Reading a minibinder's interface with NudL

The Nudix hydrolase domain of NudL, an uncharacterized protein from Shigella flexneri serotype 5b, poses a mixed chemical problem. Its surface combines nonpolar side chains, exposed backbone groups and scattered charges, and a binder must displace water from whichever of these it covers. Here the binder is a helical miniprotein of 93 residues. Nobody has measured its binding, so all structures and outcomes below are computed predictions.

Target sequence: HRQAAVLIPIVRRPQPGLLLTQRSIHLRKHAGQVAFPGGAVDDTDASVIAAALREAEEEVAIPPSAVEVIGVLPPVDSVTGYQVTPVVGIIPPDLPYRASEDEVSAVFEMPLAQALHLGRYHPLDIYRRGDS

Starting binder sequence: MSEEEKILSEKNKELAELFTAILVGMIKGIKKYGIDDEEIKKLSREIEKKYEKALDELEKKEPDIDKVIRLLKEMIKISQKIYDRFIKLLRAR

A model of the two together, with the target as the first chain:
Amino acid sequence: HRQAAVLIPIVRRPQPGLLLTQRSIHLRKHAGQVAFPGGAVDDTDASVIAAALREAEEEVAIPPSAVEVIGVLPPVDSVTGYQVTPVVGIIPPDLPYRASEDEVSAVFEMPLAQALHLGRYHPLDIYRRGDS
Amino acid sequence: MSEEEKILSEKNKELAELFTAILVGMIKGIKKYGIDDEEIKKLSREIEKKYEKALDELEKKEPDIDKVIRLLKEMIKISQKIYDRFIKLLRAR
């Protein structure tokens, strides 16, 4: 499998948020899709954590030093042949997010409670779906 | 809520399901491989209990975010134990 990493950024607010991106409509694949920041692991990355942080900085301007990594979740296989490793991190609420115009059209938050609540009732077969 | 916000909320549903599925749903996927393992069952009950506690806390008017973060750290650790055990059992077949 080719390796990819994503950052799952939890925003430390009184009501915690989950930071999400909308992919640029100018991309050939996945245009307009909502996703966590992330991308392929390349030869310069010392780890999947490094890759997730590098991609998040590139896409939404989150400094790696601002991320408190709290753990790494098990990998998920995508239908495109990537093995995707999710990295969970805590970020402060006052970061000046910037969407990279070439890759991301919007940066927004979903309440963490809403994210966990929706997932409670929808069991998924991650290995079959791949790209989510 | 604006129309744009409604559209983004609907698209976010799939990602929220993915986050939760990664965190707790691997257990259900493991059963599809015919693995019936008591350690995985024990770890599964632990992760589900912590998941429910985290959700209950988040639904409070003023959640204790440090408690939520602690619970998430514990769940991630258990998730890795389940995965490591699963891969070991799968390779032994």
């Amino acid at each position: 499998h080719r390796q990819a990493a994503v950052l799952i950024p939890i925003v430390r607010r009184p009501q915690p948020g989950l930071l999400l991106t909308q992919r640029s409509i100018h991309l050939r694949k996945h245009a307009g899709q909502v996703a966590f920041p992330g991308g392929a692991v390349d030869d310069t990355d010392a780890s999947v954590i490094a890759a997730a942080l590098r991609e998040a900085e590139e896409e939404v301007a989150i400094p790696p030093s601002a991320v408190e990594v709290i753990g790494v979740l098990p990998p998920v296989d995508s239908v495109t042949g990537y093995q995707v490793t999710p990295v969970v991190g805590i970020i402060p609420p006052d970061l000046p997010y910037r969407a990279s115009e070439d890759e991301v059209s919007a940066v927004f938050e979903m309440p963490l409670a809403q994210a966990l609540h929706l997932g409670r009732y929808h069991p998924l077969d991650i290995y079959r779906r791949g790209d989510s | 809520m604006s129309e744009e916000e409604k559209i983004l909320s609907e698209k976010n549903k799939e990602l929220a399901e993915l986050f939760t599925a990664i965190l707790v749903g691997m257990i259900k996927g493991i059963k599809k491989y015919g693995i019936d393992d008591e350690e995985i069952k024990k770890l599964s009950r632990e992760i589900e209990k912590k998941y429910e506690k985290a959700l209950d806390e988040l639904e409070k008017k003023e959640p204790d975010i440090d408690k939520v973060i602690r619970l998430l750290k514990e769940m991630i650790k258990i998730s890795q134990k389940i995965y490591d055990r699963f891969i070991k059992l799968l390779r032994a077949r």

Each variant is made from, and compared with, the best design so far, called the parent. Mutations are always in the binder.

Q: Binder D66 forms a salt bridge with target R12, while Q80, also in helix 4, hydrogen-bonds to the target's V72 backbone and touches P74. Suppose D66Y and Q80W are introduced. What happens to binding?

A: Little change is predicted. The tyrosine finds no steady partner, while the tryptophan keeps the hydrogen bond and spreads along target V72 to P75. A loss and a gain may cancel, or neither may matter much.

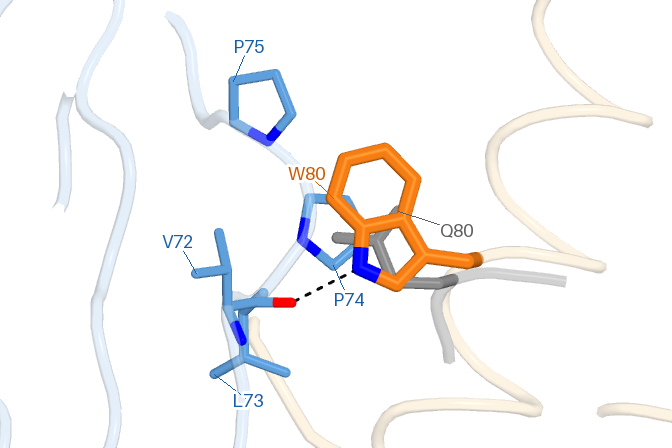
Q80W beside target V72 to P75, with the old side chain gray, the new one orange and target residues blue. Only one of the repeated predictions is pictured each time, with dashes for its possible hydrogen bonds; only those that persist from model to model count as bonds in the text.

Q: Binder I65, in helix 4, rests against target R12 and P16. Would the binder bind better or worse after I65V?

A: Neither, as predicted binding is similar. Valine keeps target P16 and trades R12 for P14, suggesting that this loop accommodates a smaller side chain.

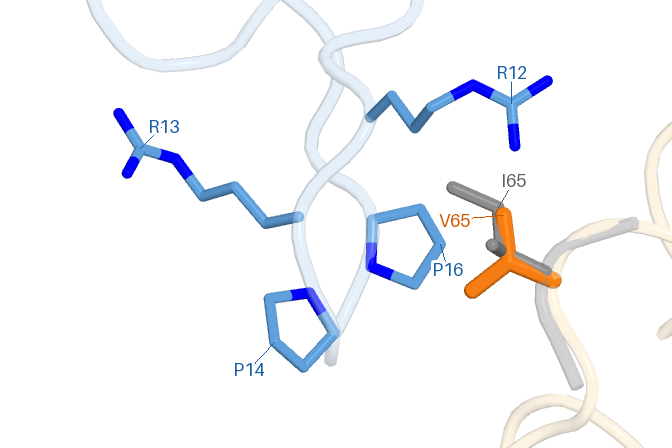
I65V beside target R12, P14 and P16.

Q: Binder F19, in helix 1, contacts target I8 and L116, and binder L58, in helix 3, meets target P16, L112 and A113. Should F19N with L58Q be avoided?

A: Yes, predicted binding drops sharply, and the parent stays. The binder cannot be placed reliably, so its new contacts are unknown. Polar amides probably suit these oily surfaces poorly, though the damage cannot be assigned to either mutation alone.

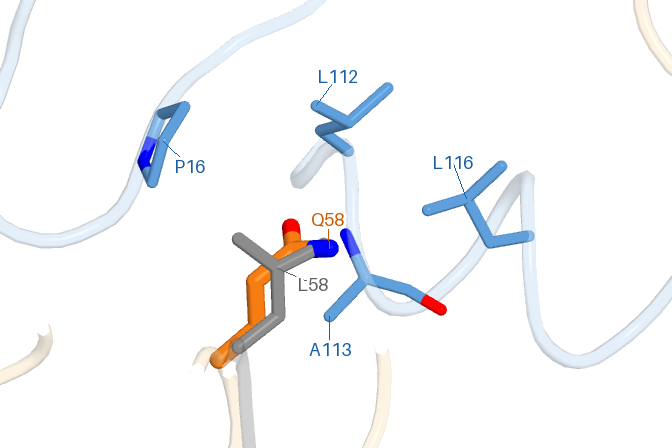
L58Q among target P16, L112, A113 and L116.

Q: Binder L15, in helix 1, lies against target L20, V34 and A35. Would you expect L15I to destabilise the complex?

A: No, modelled stability stays about the same. The binder shifts, and isoleucine retains target L20 and V34. Its similar size and nonpolar character may be enough.

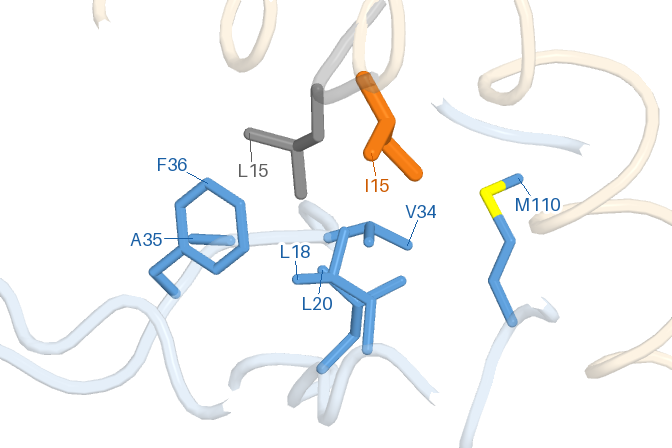
L15I near target L20, V34 and A35.

Q: Binder E17, in helix 1, touches target H122, while binder L72, in helix 4, grazes target I10, I70 and L112. Does E17W with L72I improve binding, or is it a liability?

A: Neither, the prediction is neutral. Tryptophan hydrogen-bonds to the target's L118 backbone and reaches G119, H122, I126 and Y127, while isoleucine meets target I70. The salt bridge from binder K32 to target D125 disappears, so losses elsewhere may offset the wider contact.

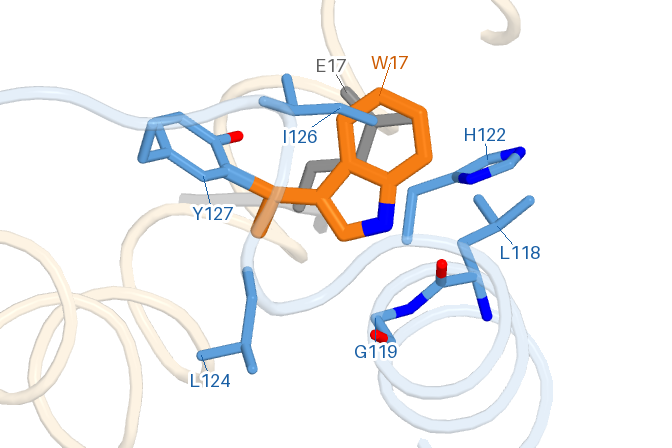
E17W beside target L118, H122, I126 and Y127.

Q: Binder T20, in helix 1, hydrogen-bonds to the target's A115 backbone and touches G119, and binder Q80 still meets target V72 and P74. Suppose T20P and Q80N are introduced. How does binding respond?

A: It is predicted to improve slightly, and this variant becomes the parent. Proline keeps target G119 but loses the hydrogen bond, while asparagine preserves glutamine's contacts. These contacts do not explain the gain, and neither mutation can take sole credit.

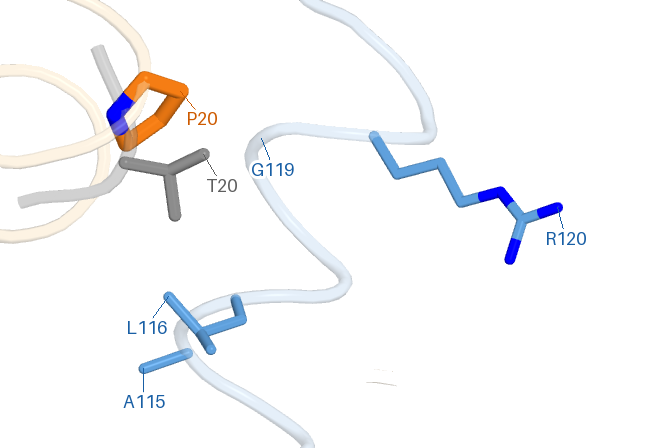
T20P beside target A115, L116, G119 and R120.

Q: In this parent, binder I22, in helix 1, touches target L73, P74 and V76. Is binding better or worse after I22P?

A: Better, by prediction, and the mutation is carried forward. Proline touches only target L73, but the binder shifts, bringing its L18 onto target V76 and V84 and its F19 onto the target's own L18. Proline often bends or ends a helix, so the benefit may come from reseating these neighbours.

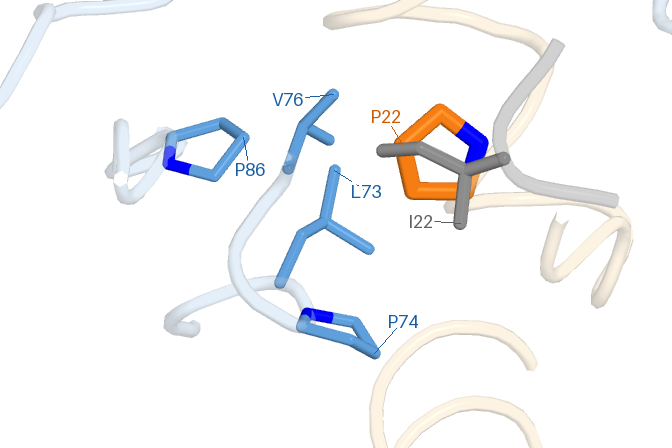
I22P near target L73, P74, V76 and P86.

Q: Binder L72 now leans on target I70. Should L72V be avoided?

A: Not necessarily, since it is computed to be neutral. Valine still reaches target I70, which suggests that this contact does not need leucine's length.

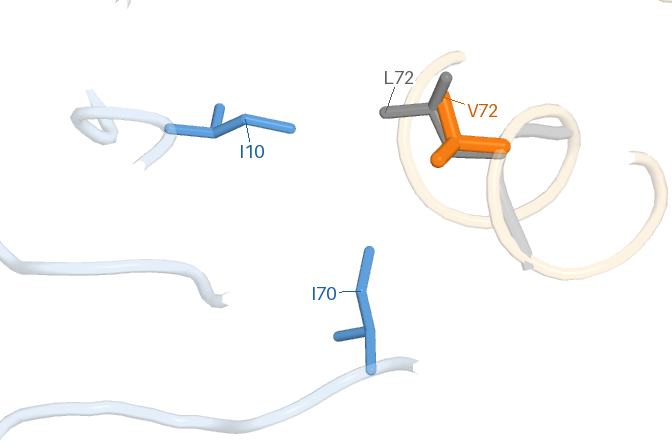
L72V near target I10 and I70.

Q: Binder K41, in helix 3, has no lasting contact with the target. Would you expect K41T to destabilise the complex?

A: No, predicted stability hardly changes, although the binder shifts. Threonine also lacks a steady partner, probably because this position lies outside the interface.

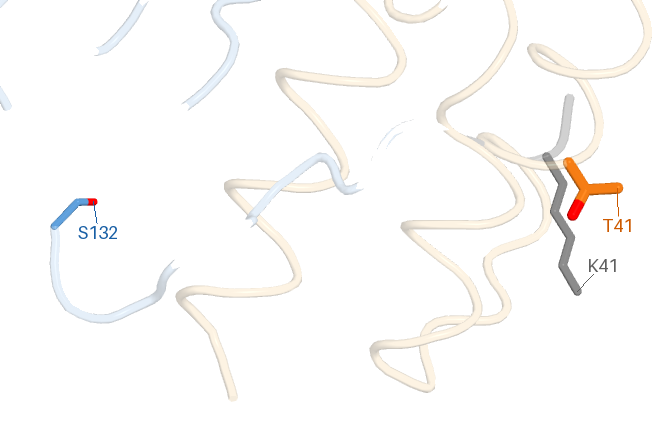
K41T with target S132.

Q: Binder P20 now touches target L116, and binder M26, in the loop after helix 1, touches target I126, Y127 and R129. Do P20I and M26E together help binding, or are they a liability?

A: They improve predicted binding slightly, giving a new parent. Isoleucine keeps target L116, and glutamate keeps only target I126. As the binder resettles, its E14 meets target A35 and hydrogen-bonds to the F36 backbone, and its L15 gains target M110. That repositioning may be the benefit, but the two mutations' shares cannot be separated.

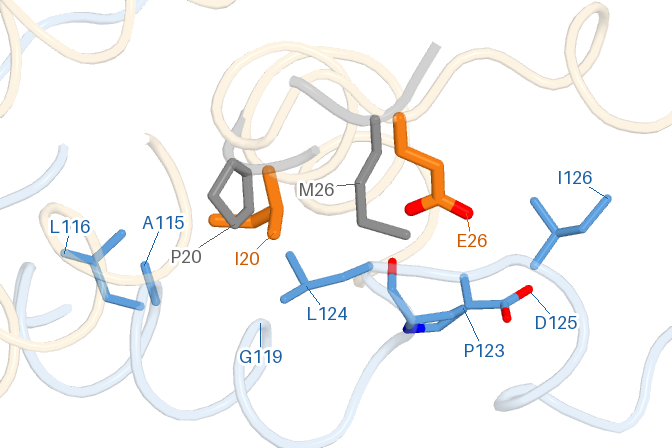
M26E and P20I with target L116, G119, D125 and I126.

Q: Binder I65 contacts target R12 and P16, while binder I76, further along helix 4, covers target G71, L73 and V88. Suppose I65E and I76L are made. What becomes of binding?

A: It is expected to change very little. Glutamate forms a salt bridge with target R12 but leaves P16, and leucine adds target I70. A salt bridge from binder D56 to target R120 is lost, so the exchanges may balance.

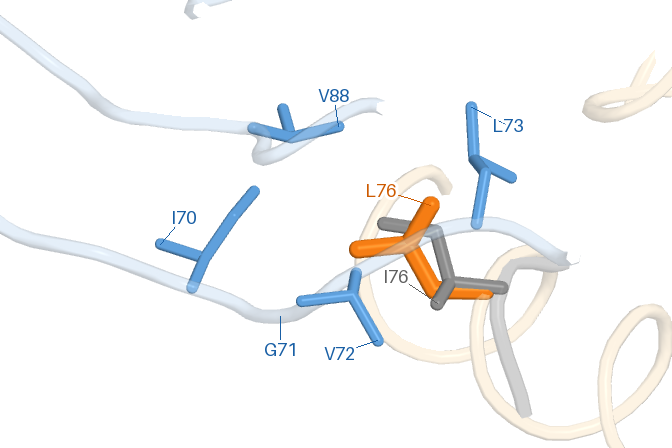
I76L against target I70, G71, L73 and V88.

Q: Binder E26 touches target I126, and binder Y51, in helix 3, contacts target L116 and G119 and hydrogen-bonds to the L116 backbone. Would binding be better or worse after E26R and Y51F?

A: Neither, it is modelled as similar. Arginine pairs with target D125 and touches Y127, but sits near the like charge of R129. Phenylalanine stays against target L116 without the hydrogen bond. Unless the effects cancel, neither the negative charge nor the hydroxyl seems essential.

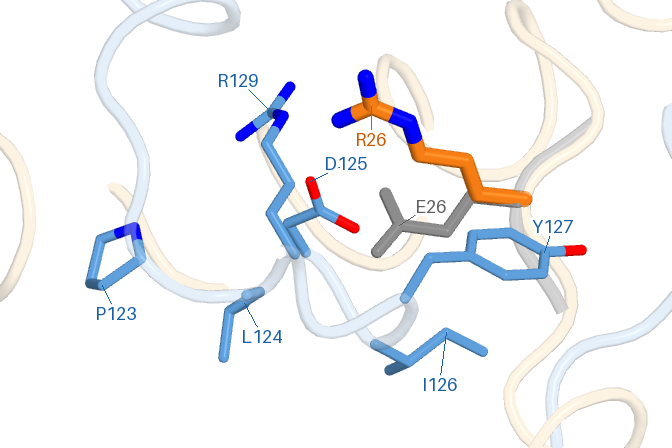
E26R near target D125, I126, Y127 and R129.

Q: Binder K60, in the loop before helix 4, only brushes target Q15. Is K60T a mutation to avoid?

A: Not necessarily, for predicted binding holds level. Threonine's contact with target Q15 is just as faint, so there is probably little to gain or lose.

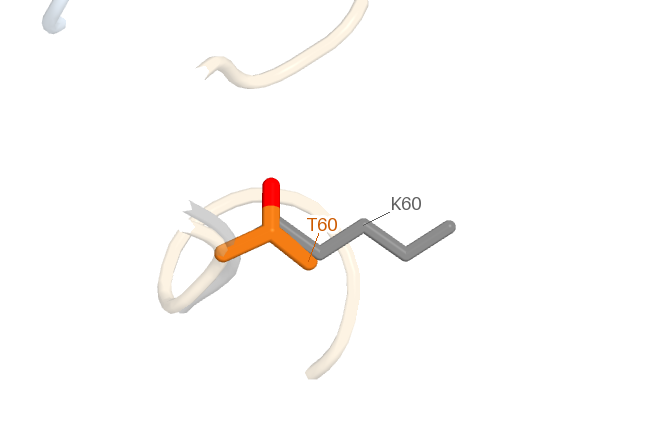
K60T, with no target residue close enough to be drawn.

Q: Binder L8, in helix 1, has no steady target partner, and binder K31, in helix 2, skims target S132. Would you expect L8F with K31I to destabilise the complex?

A: No, computed stability is much the same. Phenylalanine reaches target M110, Q114 and L118, and isoleucine meets target L124 and R128. These added contacts may be too peripheral to matter.

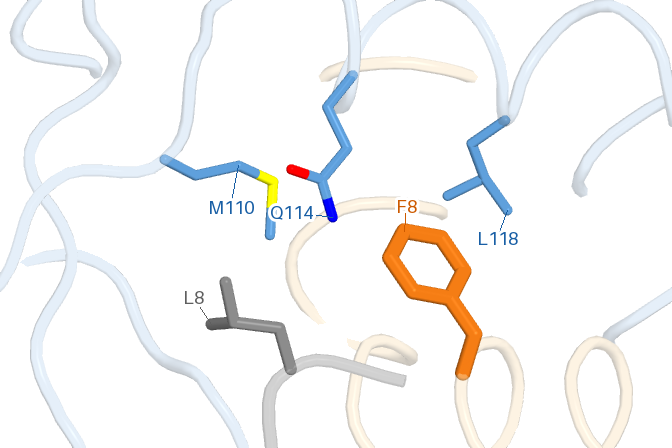
L8F near target M110, Q114 and L118, with the old binder laid onto the new pose.

Q: Binder L18, in helix 1, sits among target V6, F36, V76 and V84, and binder I69, in helix 4, contacts target I70 and I90. Does L18R with I69V improve binding, or is it a liability?

A: It is a predicted liability, and the parent is kept. Valine retains both partners, but arginine only grazes target V76. The binder moves, and its E14 and L15 lose their contacts with target A35, F36 and M110. A charge that is costly to bury in a nonpolar pocket is the likelier cause, although L18R is not tested alone.

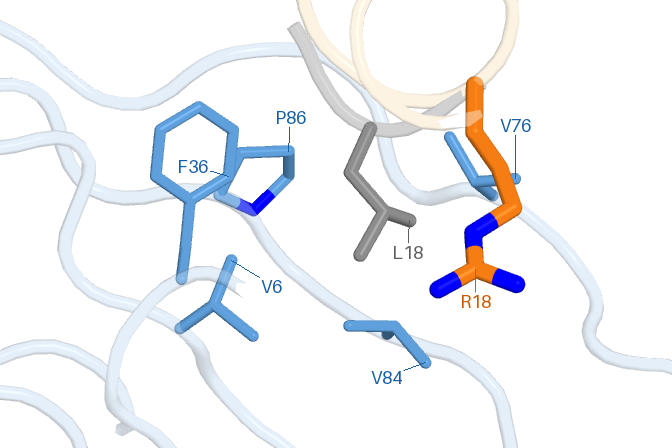
L18R near target V6, F36, V76 and V84.

Q: Binder K11, in helix 1, makes glancing contact with target G32, Q33 and V34, and binder I69 again meets target I70 and I90. Suppose K11V and I69M are introduced. What happens to binding?

A: Very little, the prediction suggests. Valine settles against target V34, F108 and M110, while methionine keeps target I90 and swaps I70 for I10. Both sites seem to accept these nonpolar replacements without a net benefit.

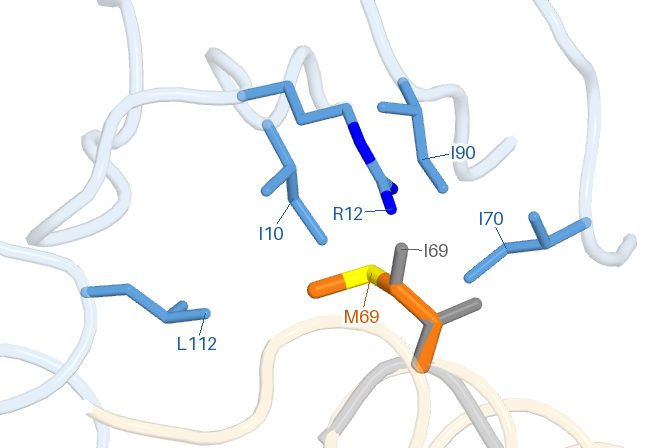
I69M among target I10, I70 and I90.

Q: Binder I20 rests on target L116. Would the binder hold better or worse after I20V?

A: Neither, it is expected to bind similarly. Valine touches target L116, G119 and R120, while binder E52 and D56 lose their salt bridges to that arginine. Those charge pairs may contribute little, as is common where water competes for them.

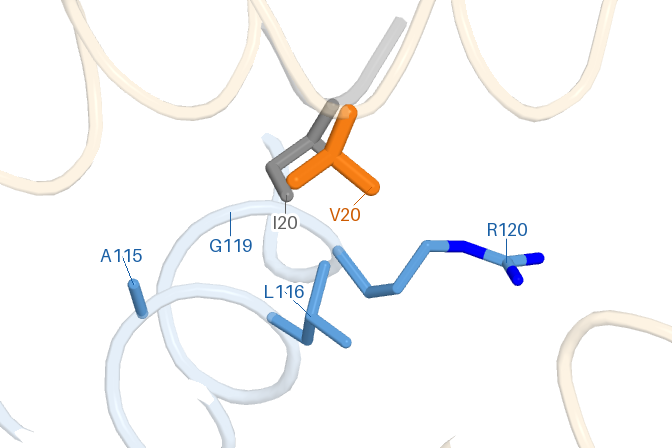
I20V beside target L116, G119 and R120.

Q: Binder N80 hydrogen-bonds to the target's V72 backbone and touches P74. Should N80R be avoided?

A: Not necessarily, as the modelled effect is neutral. Arginine stays against target P74 but gives up the hydrogen bond, which therefore seems dispensable.

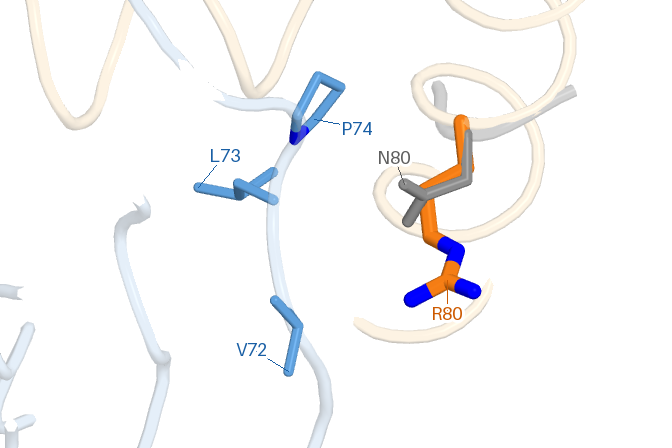
N80R beside target V72, L73 and P74.

Q: Binder V24, in helix 1, makes no consistent target contact, and binder E26 touches target I126. Would you expect V24L with E26D to destabilise the complex?

A: No, predicted stability stays level. Both new side chains touch target L124, and aspartate hydrogen-bonds to the backbone of target D125 while lying near its negative charge. Repulsion may offset the new contacts, or this loop may simply be tolerant.

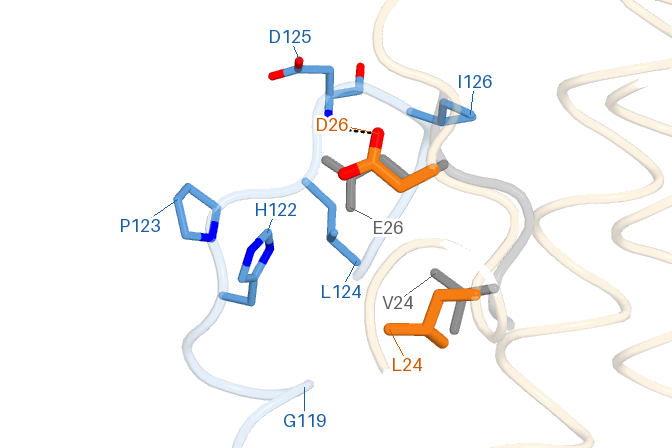
E26D and V24L near target L124, D125 and I126.

The best design overall is the parent formed by P20I and M26E. Relative to the start it carries T20I, I22P, M26E and Q80N, and it is predicted to bind far better, with a confidently modelled interface.

Final binder sequence: MSEEEKILSEKNKELAELFIAPLVGEIKGIKKYGIDDEEIKKLSREIEKKYEKALDELEKKEPDIDKVIRLLKEMIKISNKIYDRFIKLLRAR

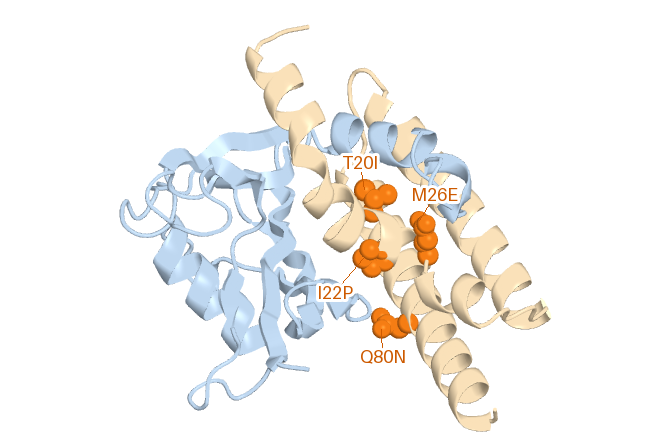
The whole final complex, with the target pale blue, the binder pale orange and side chains that differ from the start as orange spheres.

What the predictions favor against this target is a well-seated nonpolar core. Binder L18 fills the pocket of target V6, F36, V76 and V84, binder F19 lies against target I8, L18, F36 and L112, and binder L58 covers target P16, L112, A113 and L116. Keep bulky hydrophobic side chains at these positions and avoid charges or polar amides, remembering that the evidence comes from paired mutations. Proline at binder position 22 is the only gain traced to a single mutation, perhaps because it helps seat that core.

Around it, the predictions are consistent with an aromatic ring at binder position 51, isoleucine or valine at 20, and nonpolar side chains at 15, 69, 72 and 76. Binder positions 26, 65, 66 and 80 accept varied chemistry. Extra bulk or charge pairs at the rim bring no clear predicted gain, so the priority is to preserve the hydrophobic fit at the centre.